The starting design is a 121-residue nanobody (VHH) modelled against a DUF1488 domain-containing protein from Alcaligenaceae. It lays its three CDR loops and part of its framework across the target's strands and the loops beside them.

Target sequence: MSVNNIVINDNAVNDRSAHVIWFEAAAGERTIQAGVSWEVLRARFGAGVEEASLLDAYHGHRRTLHALAERKFRESHPLPVLLSSADFPSERAGR

Starting design: QVQLVESGGGLVQAGGSLRLSCAASGFTVSTFFMGWYRQAPGKQRELVAAIFPNGRTNYADFVKGRFTISRGNAKNTVYLQMNSLSVEDTAVYYCATVRPSDDGSVLKIYWGQGTQVTVSS

Here is the predicted structure of the unmutated complex.
Amino acid sequence: MSVNNIVINDNAVNDRSAHVIWFEAAAGERTIQAGVSWEVLRARFGAGVEEASLLDAYHGHRRTLHALAERKFRESHPLPVLLSSADFPSERAGR
Amino acid sequence: QVQLVESGGGLVQAGGSLRLSCAASGFTVSTFFMGWYRQAPGKQRELVAAIFPNGRTNYADFVKGRFTISRGNAKNTVYLQMNSLSVEDTAVYYCATVRPSDDGSVLKIYWGQGTQVTVSS
Repeated sequence: MSVNNIVINDNAVNDRSAHVIWFEAAAGERTIQAGVSWEVLRARFGAGVEEASLLDAYHGHRRTLHALAERKFRESHPLPVLLSSADFPSERAGR
Repeated sequence: QVQLVESGGGLVQAGGSLRLSCAASGFTVSTFFMGWYRQAPGKQRELVAAIFPNGRTNYADFVKGRFTISRGNAKNTVYLQMNSLSVEDTAVYYCATVRPSDDGSVLKIYWGQGTQVTVSS
């Protein structure tokens, strides 16, 4: 996994209306637009209710979120790529 | 509730211009992602142009600088200015926004009814 081929920037936008953190990720030479729900950040990535905690969770798991966005984009999902709880595997141990 | 109503489509000759409008109700366009998509017969719906809450815009590669997305916040409306149209631009054009589902478990794209754009050669 090479960090040099992935867009690594802090250009994330918290959307208080849609409850989404919008971000940009790389897919090869292309910059793709993606969003991750607050629900995912809280349920999977340790976020609390506060905006700062949501952004901290995003930034702390940026590599994972960018990789998932790229994967979903390559599966022919339309832009922007949306990451919500329904997009995560249901087979995990411990629920 | 959330409603998106597109207008401004029609028949236009190649090289011509159209301006599409998307009037929104039930939410404020300036604080949400807004996108224009198109769907030609037998093809999948594809993103044409997007505008994000921070004002950043993105365009599909096929746009090639010919289209511009913008917001009229006083009218709660999103526009698509389409210039230098060609027959390949013939499609139904849809306005869309993204909102969480009622239980918050899924992000959903909410669509307008669509407006037909037909480009004749």

Residues are numbered sequentially along each chain, not by an antibody scheme. All structures and binding effects described here are model predictions, and none is an experimental finding.

Target W22 lies at the middle of the site, surrounded by binder F33, F52 and V98. CDR1 rests F32 on the target loop carrying S17 and A18. CDR2 covers target V13, D15 and Q33, and its R56 forms a salt bridge with target E24. CDR3 sets P100 against target A18 and L107 against target V20, S37, L82 and S84, while framework residues Y37 and L47 meet target L79.

The first mutant carries V98W in CDR3. For the binder in complex with the target, this is predicted to be a strongly affinity-reducing change. Valine fits against target W22 and L82, whereas with tryptophan the binder cannot be placed on the target with confidence. The indole is probably too large for the space, although there are no reliable new contacts to confirm this. V98 stays.

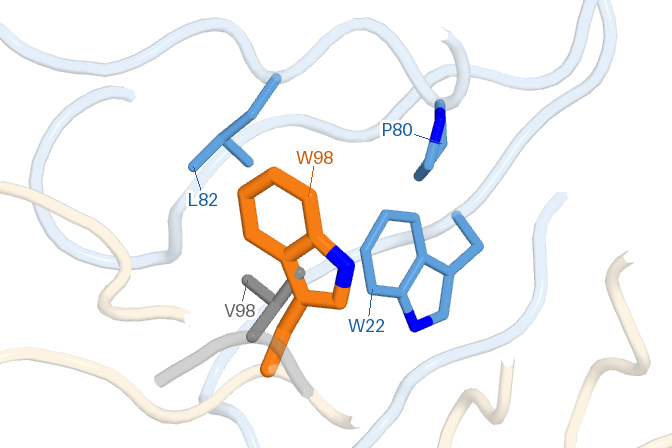
Binder swap V98W, with the old side chain in gray, the new one in orange and target W22, P80 and L82 in blue. These views use one predicted model apiece and draw its polar contacts as dashes; the text counts only contacts that most of the models share.

With R56Q in CDR2, the binder is expected to associate with the target about as readily as the starting design. The salt bridge to target E24 disappears, and the neutral glutamine only grazes target V13 and E24. The ion pair therefore seems to contribute little, as is common where water competes for both charges. The swap is not kept.

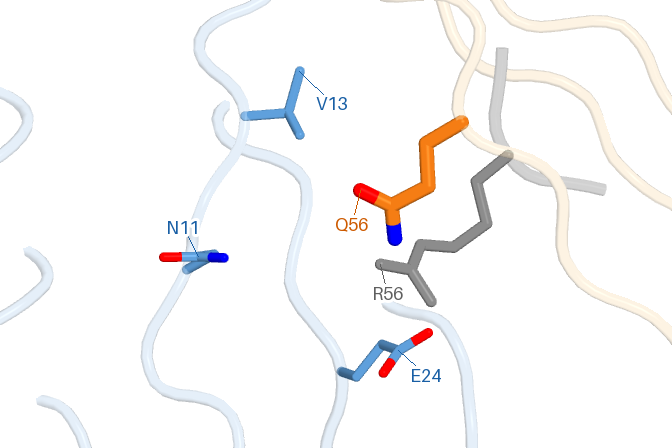
Binder swap R56Q beside target N11, V13 and E24.

The binder with T31Q, in CDR1, is a predicted hit comparable to the starting design. Threonine makes only glancing contact with target D15 and S17. Glutamine gains a backbone hydrogen bond to target S17, but this brings no evident advantage, and T31 is retained.

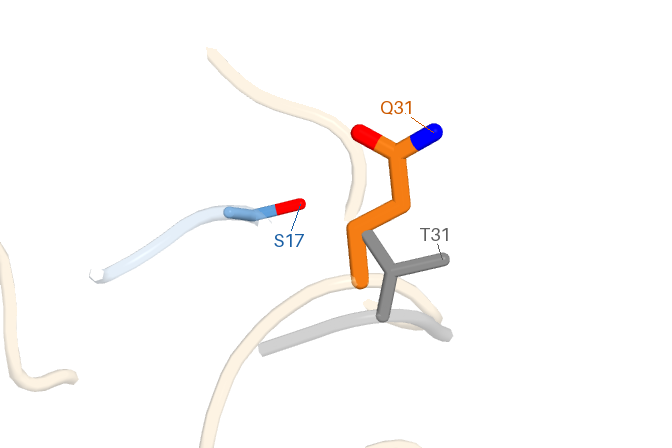
Binder swap T31Q next to target S17.

After T31N/V98Y, which alters CDR1 and CDR3 together, modelled binding of the target deteriorates sharply. No dependable arrangement of the complex emerges, so neither new residue can be assigned contacts. The swaps are not separated here, but the resemblance to V98W points to the aromatic ring at binder position 98, where valine had fitted against target W22 and L82. The starting design remains the best so far.

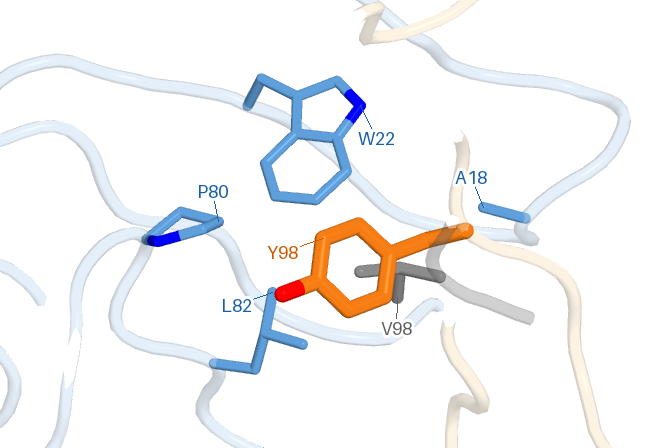
Binder swap V98Y among target A18, W22, P80 and L82.

For F32S in CDR1, the computed effect is highly favorable for binding. Phenylalanine lay against target S17 and A18, and serine instead hydrogen bonds to target S17. Elsewhere, binder R99 gains a hydrogen bond to that same serine of the target, and binder P53 comes to rest on target V13. A plausible reading is that removing the ring lets the neighboring binder loops settle closer to the target. The F32S mutant becomes the best design so far.

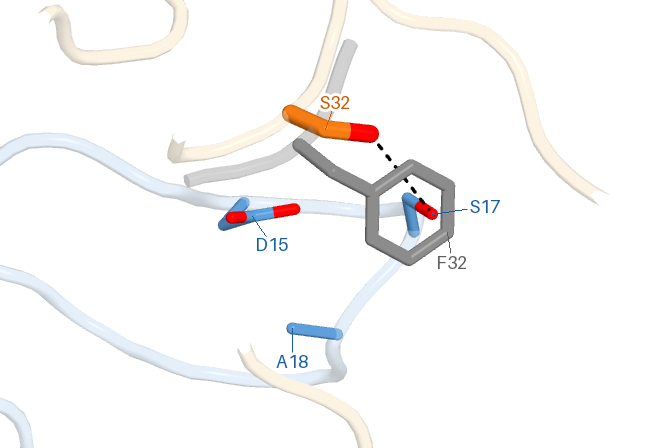
Binder swap F32S with target D15, S17 and A18.

On this new background, R56S in CDR2 is predicted to be an affinity-neutral change. The short serine gives up the salt bridge to target E24 and keeps no lasting contact of its own, while binder Y37 gains packing against target L79. Together with R56Q, this suggests that the arginine is dispensable. Replacing it offers no benefit either, so R56 stays.

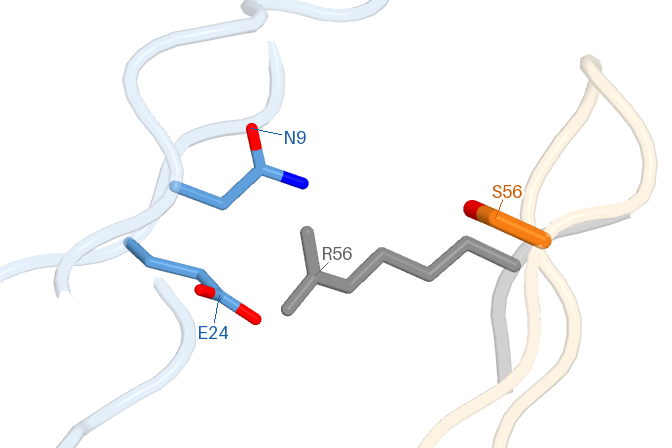
Binder swap R56S near target N9 and E24.

The CDR3 mutant S105D is expected to associate about as readily as the best design so far. In that design, the serine only brushes target S84, S85 and A86. Aspartate makes a main-chain hydrogen bond with the backbone of target S85, and binder P100 picks up target H19. A bond between backbones requires no particular side chain, which may be why the added charge matters little. The swap is set aside.

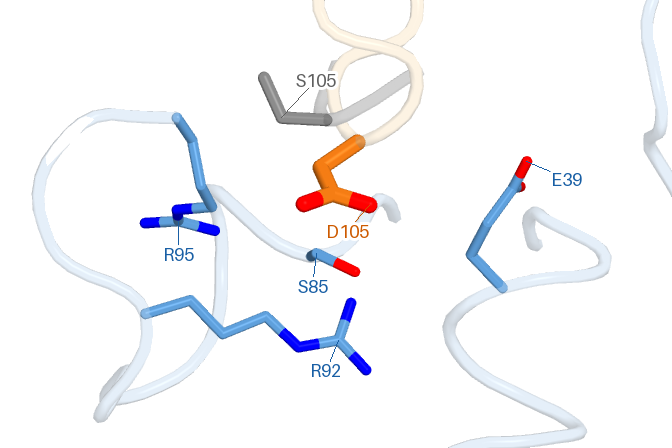
Binder swap S105D with target E39, S85, R92 and R95.

The binder with V98G/R99L, at adjacent CDR3 positions, is a far weaker predicted hit than the best design so far. Valine had packed against target W22 and L82, and arginine had hydrogen bonded to target S17, including its backbone. The mutant has no trustworthy bound position. Glycine removes nonpolar surface and loosens the chain, and a leucine side chain cannot hydrogen bond, so either swap or both could be responsible. Neither is kept.

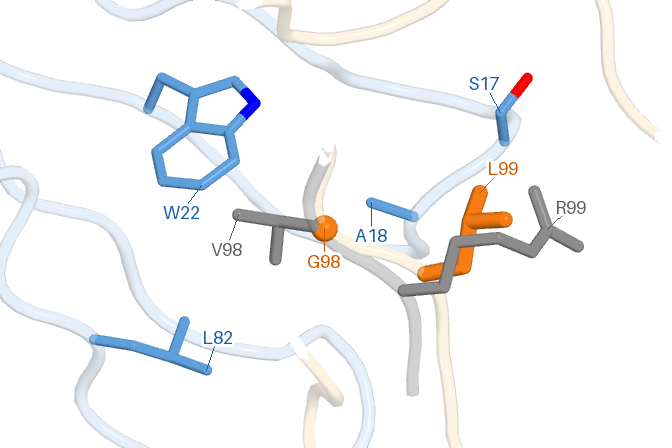
Binder swaps V98G/R99L facing target S17, A18, W22 and L82.

Following S32Y/V106R, in CDR1 and CDR3, computed binding deteriorates. Tyrosine trades the serine's hydrogen bond for packing on target S17 and A18, much like the original phenylalanine. Binder position 106 stays peripheral, with valine skimming target S84 and arginine skimming target S84 and A86. Binder T31 gains hydrogen bonding to target S17 and binder Y37 packs against target L79, but binder P53 leaves target V13 and W22, and the salt bridge from binder R56 breaks. The pattern fits a ring at position 32 displacing CDR2, though a cost from V106R cannot be excluded. Both swaps are dropped.

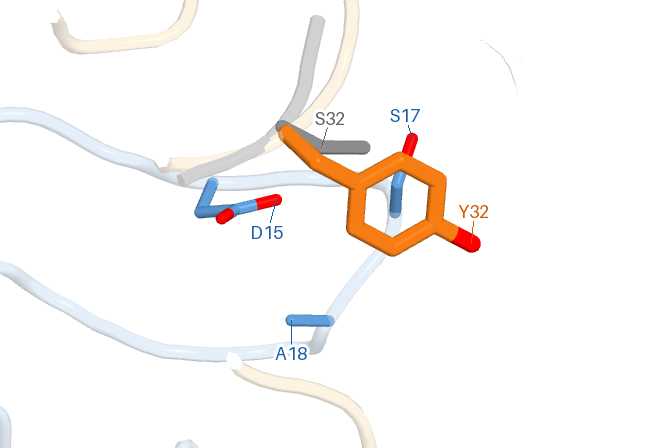
Binder swap S32Y beside target D15, S17 and A18.

The predicted effect of N54S, in CDR2, is unfavorable for binding. Asparagine and serine both lie against target V13, and binder P100 gains contact with target H19, so the contacts do not explain the loss. The best design so far still carries F32S alone.

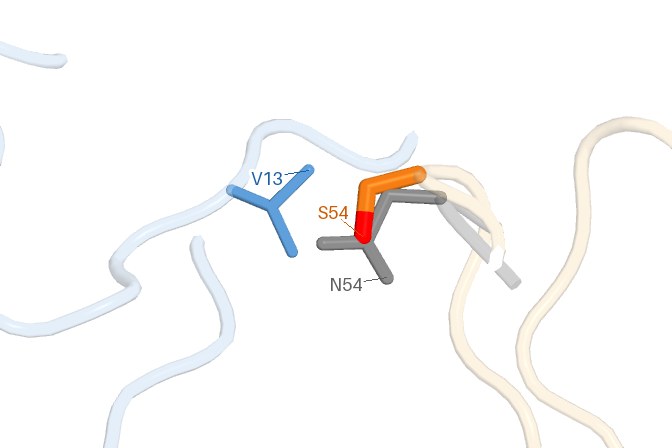
Binder swap N54S next to target V13.

In the modelled complex, F33L in CDR1 is a strongly affinity-reducing change. Phenylalanine packs against target W22 and P80 and makes a backbone hydrogen bond to target D15. Leucine still reaches both nonpolar residues, but the hydrogen bond is absent. Flat aromatic faces pair well with tryptophan and proline rings, and a smaller, branched side chain probably covers them less fully. The swap is rejected.

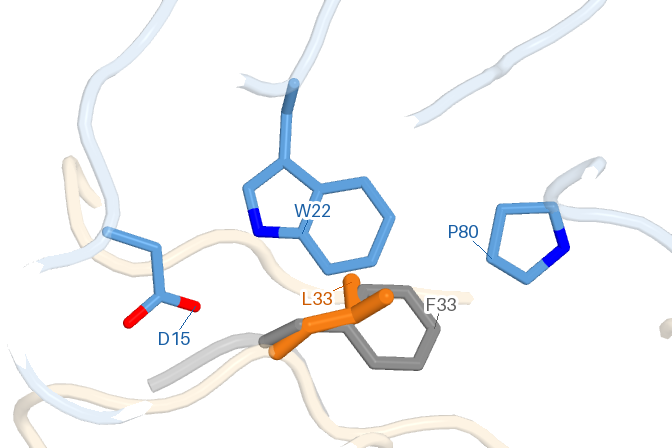
Binder swap F33L with target D15, W22 and P80.

The mutant F33L/L107I, which pairs that swap with one in CDR3, is expected to associate far less readily than the best design so far. Here L33 keeps the backbone bond to target D15 and the packing on target W22, but loses target P80. I107 holds target V20 and L82 without reaching target S37. Binder P53 and I109 lose target W22 and L82, respectively, while binder Y37 and P100 gain packing on target L79 and H19. Leucine at position 33 thus fares poorly with or without the backbone bond, which points toward the missing ring. Because F33L alone is so costly, the effect of L107I is unresolved. Neither is carried forward.

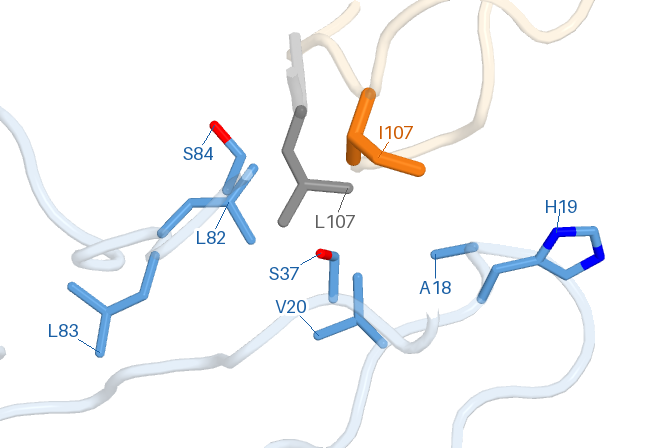
Binder swap L107I among target A18, H19, V20, S37, L82, L83 and S84.

With V98I in CDR3, the binder is a predicted hit on a par with the best design so far. Isoleucine preserves the packing on target W22 and L82 and extends to target P80, while binder I109 loses touch with target L82. The site appears to accept one extra carbon on a β-branched side chain, in contrast to the much larger tryptophan. Valine is retained.

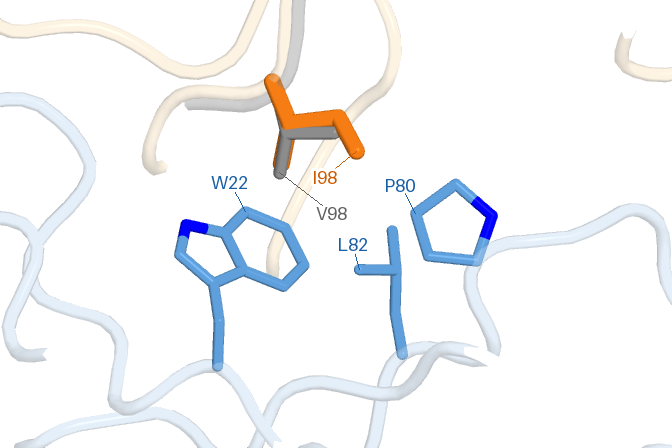
Binder swap V98I against target W22, P80 and L82.

After F33W in CDR1, modelled binding of the target improves. Tryptophan maintains the backbone hydrogen bond to target D15 and the packing on target W22 and P80, and binder N58 gains a hydrogen bond to target Q33. The progression from leucine through phenylalanine to tryptophan suggests that this patch rewards a broad aromatic surface. F32S/F33W is now the best design so far.

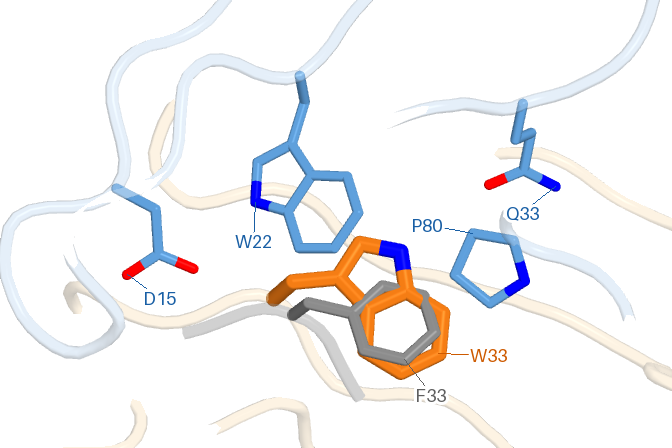
Binder swap F33W with target D15, W22, Q33 and P80.

For N54D/K108Y, in CDR2 and CDR3, the computed effect is favorable for binding. Aspartate sits on target V13 as asparagine did, and neither lysine nor tyrosine at position 108 engages the target persistently. The differences appear elsewhere: binder F27, V98 and P100 gain packing on target S17, A18 and H19, respectively, while binder S32 loses its hydrogen bond to target S17. Both swaps make the binder less positive and might shift how its loops lie, but their own contacts do not account for the gain, and neither can be credited alone. Both join the best design so far.

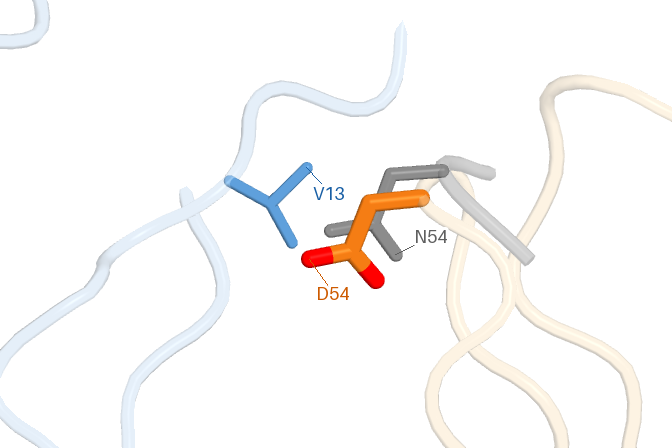
Binder swap N54D beside target V13.

The CDR3 swap P100S is predicted to be affinity-neutral. Proline rests on target A18 and H19, whereas serine hydrogen bonds to the backbone of target A18. The main-chain bond between binder S105 and target S85 is also lost. The new polar contact may roughly offset what is given up, and P100 stays.

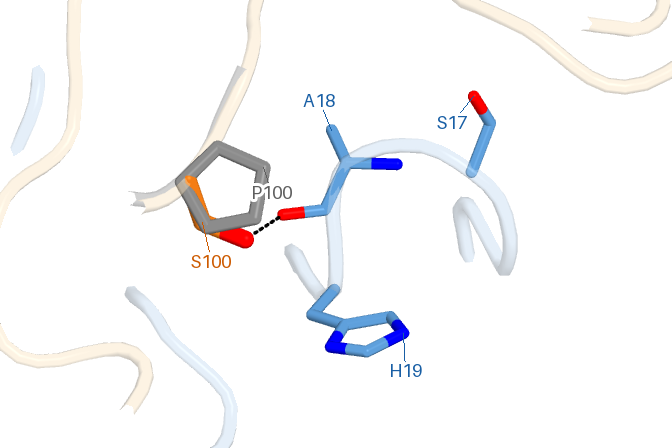
Binder swap P100S alongside target S17, A18 and H19.

Carrying S105N in CDR3, the binder is expected to associate about as readily as the best design so far. Asparagine reproduces the serine's backbone hydrogen bonds with target S84 and S85, consistent with a contact that depends little on the side chain. The swap is not adopted.

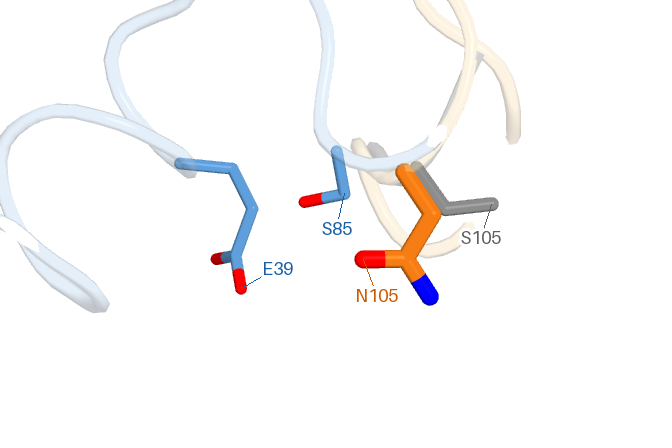
Binder swap S105N near target E39 and S85.

The binder with S105K, at the same position, is a predicted hit comparable to the best design so far. Lysine gives up the backbone bonds with target S84 and S85 and lies against target E39, with no salt bridge evident despite the opposite charges. Acidic, neutral and basic replacements all leave the prediction about where it was, so the position appears permissive. S105 is retained.

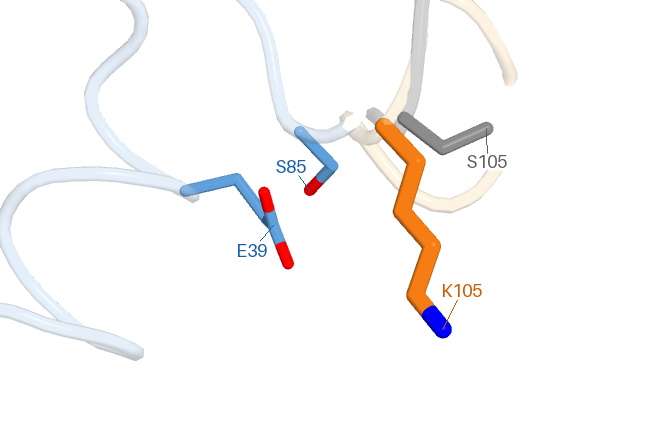
Binder swap S105K with target E39 and S85.

The best design overall is F32S/F33W/N54D/K108Y. It is predicted to bind far better than the starting design, and its interface is modelled with confidence.

Final design: QVQLVESGGGLVQAGGSLRLSCAASGFTVSTSWMGWYRQAPGKQRELVAAIFPDGRTNYADFVKGRFTISRGNAKNTVYLQMNSLSVEDTAVYYCATVRPSDDGSVLYIYWGQGTQVTVSS

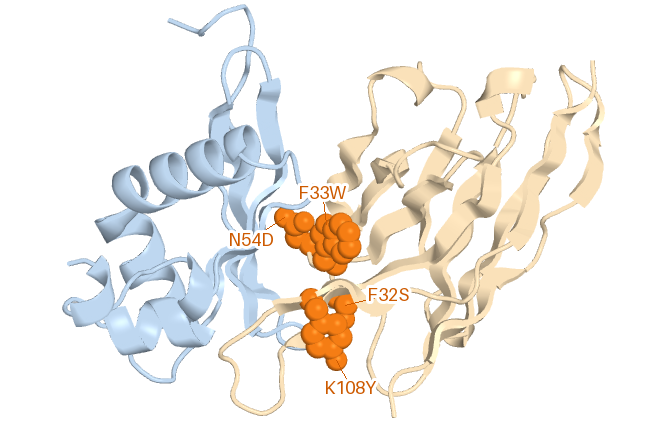
The whole final complex, with the target in pale blue, the binder in pale orange and the side chains of F32S/F33W/N54D/K108Y as orange spheres.

The predictions favor a binder that covers the nonpolar patch of target W22, P80 and L82 with side chains of well-matched size. Binder position 33 does best with a large aromatic residue, tryptophan ahead of phenylalanine, and in the final design W33 also hydrogen bonds to target Q33. Binder position 98 faces the same patch but suits a compact, branched valine or isoleucine. Around this core, binder F52 and P53 lie on target V13 and W22, binder L107 spans target V20, S37, L82 and S84, and framework Y37 and L47 hold target L79, although no mutant tests these residues singly.

At the target loop around S17, the predictions favor a small residue such as serine at binder position 32, with binder R99 supplying hydrogen bonds. Small size probably matters more than the serine's own hydrogen bond, which the final design lacks. Binder D54 and Y108 are favored as a pair, while positions 31, 56, 100 and 105 tolerate the single swaps tried without benefiting from them. The choices to avoid, on these predictions, are a ring at binder position 32 or 98, leucine at 33, serine at 54, and the joint loss of V98 and R99.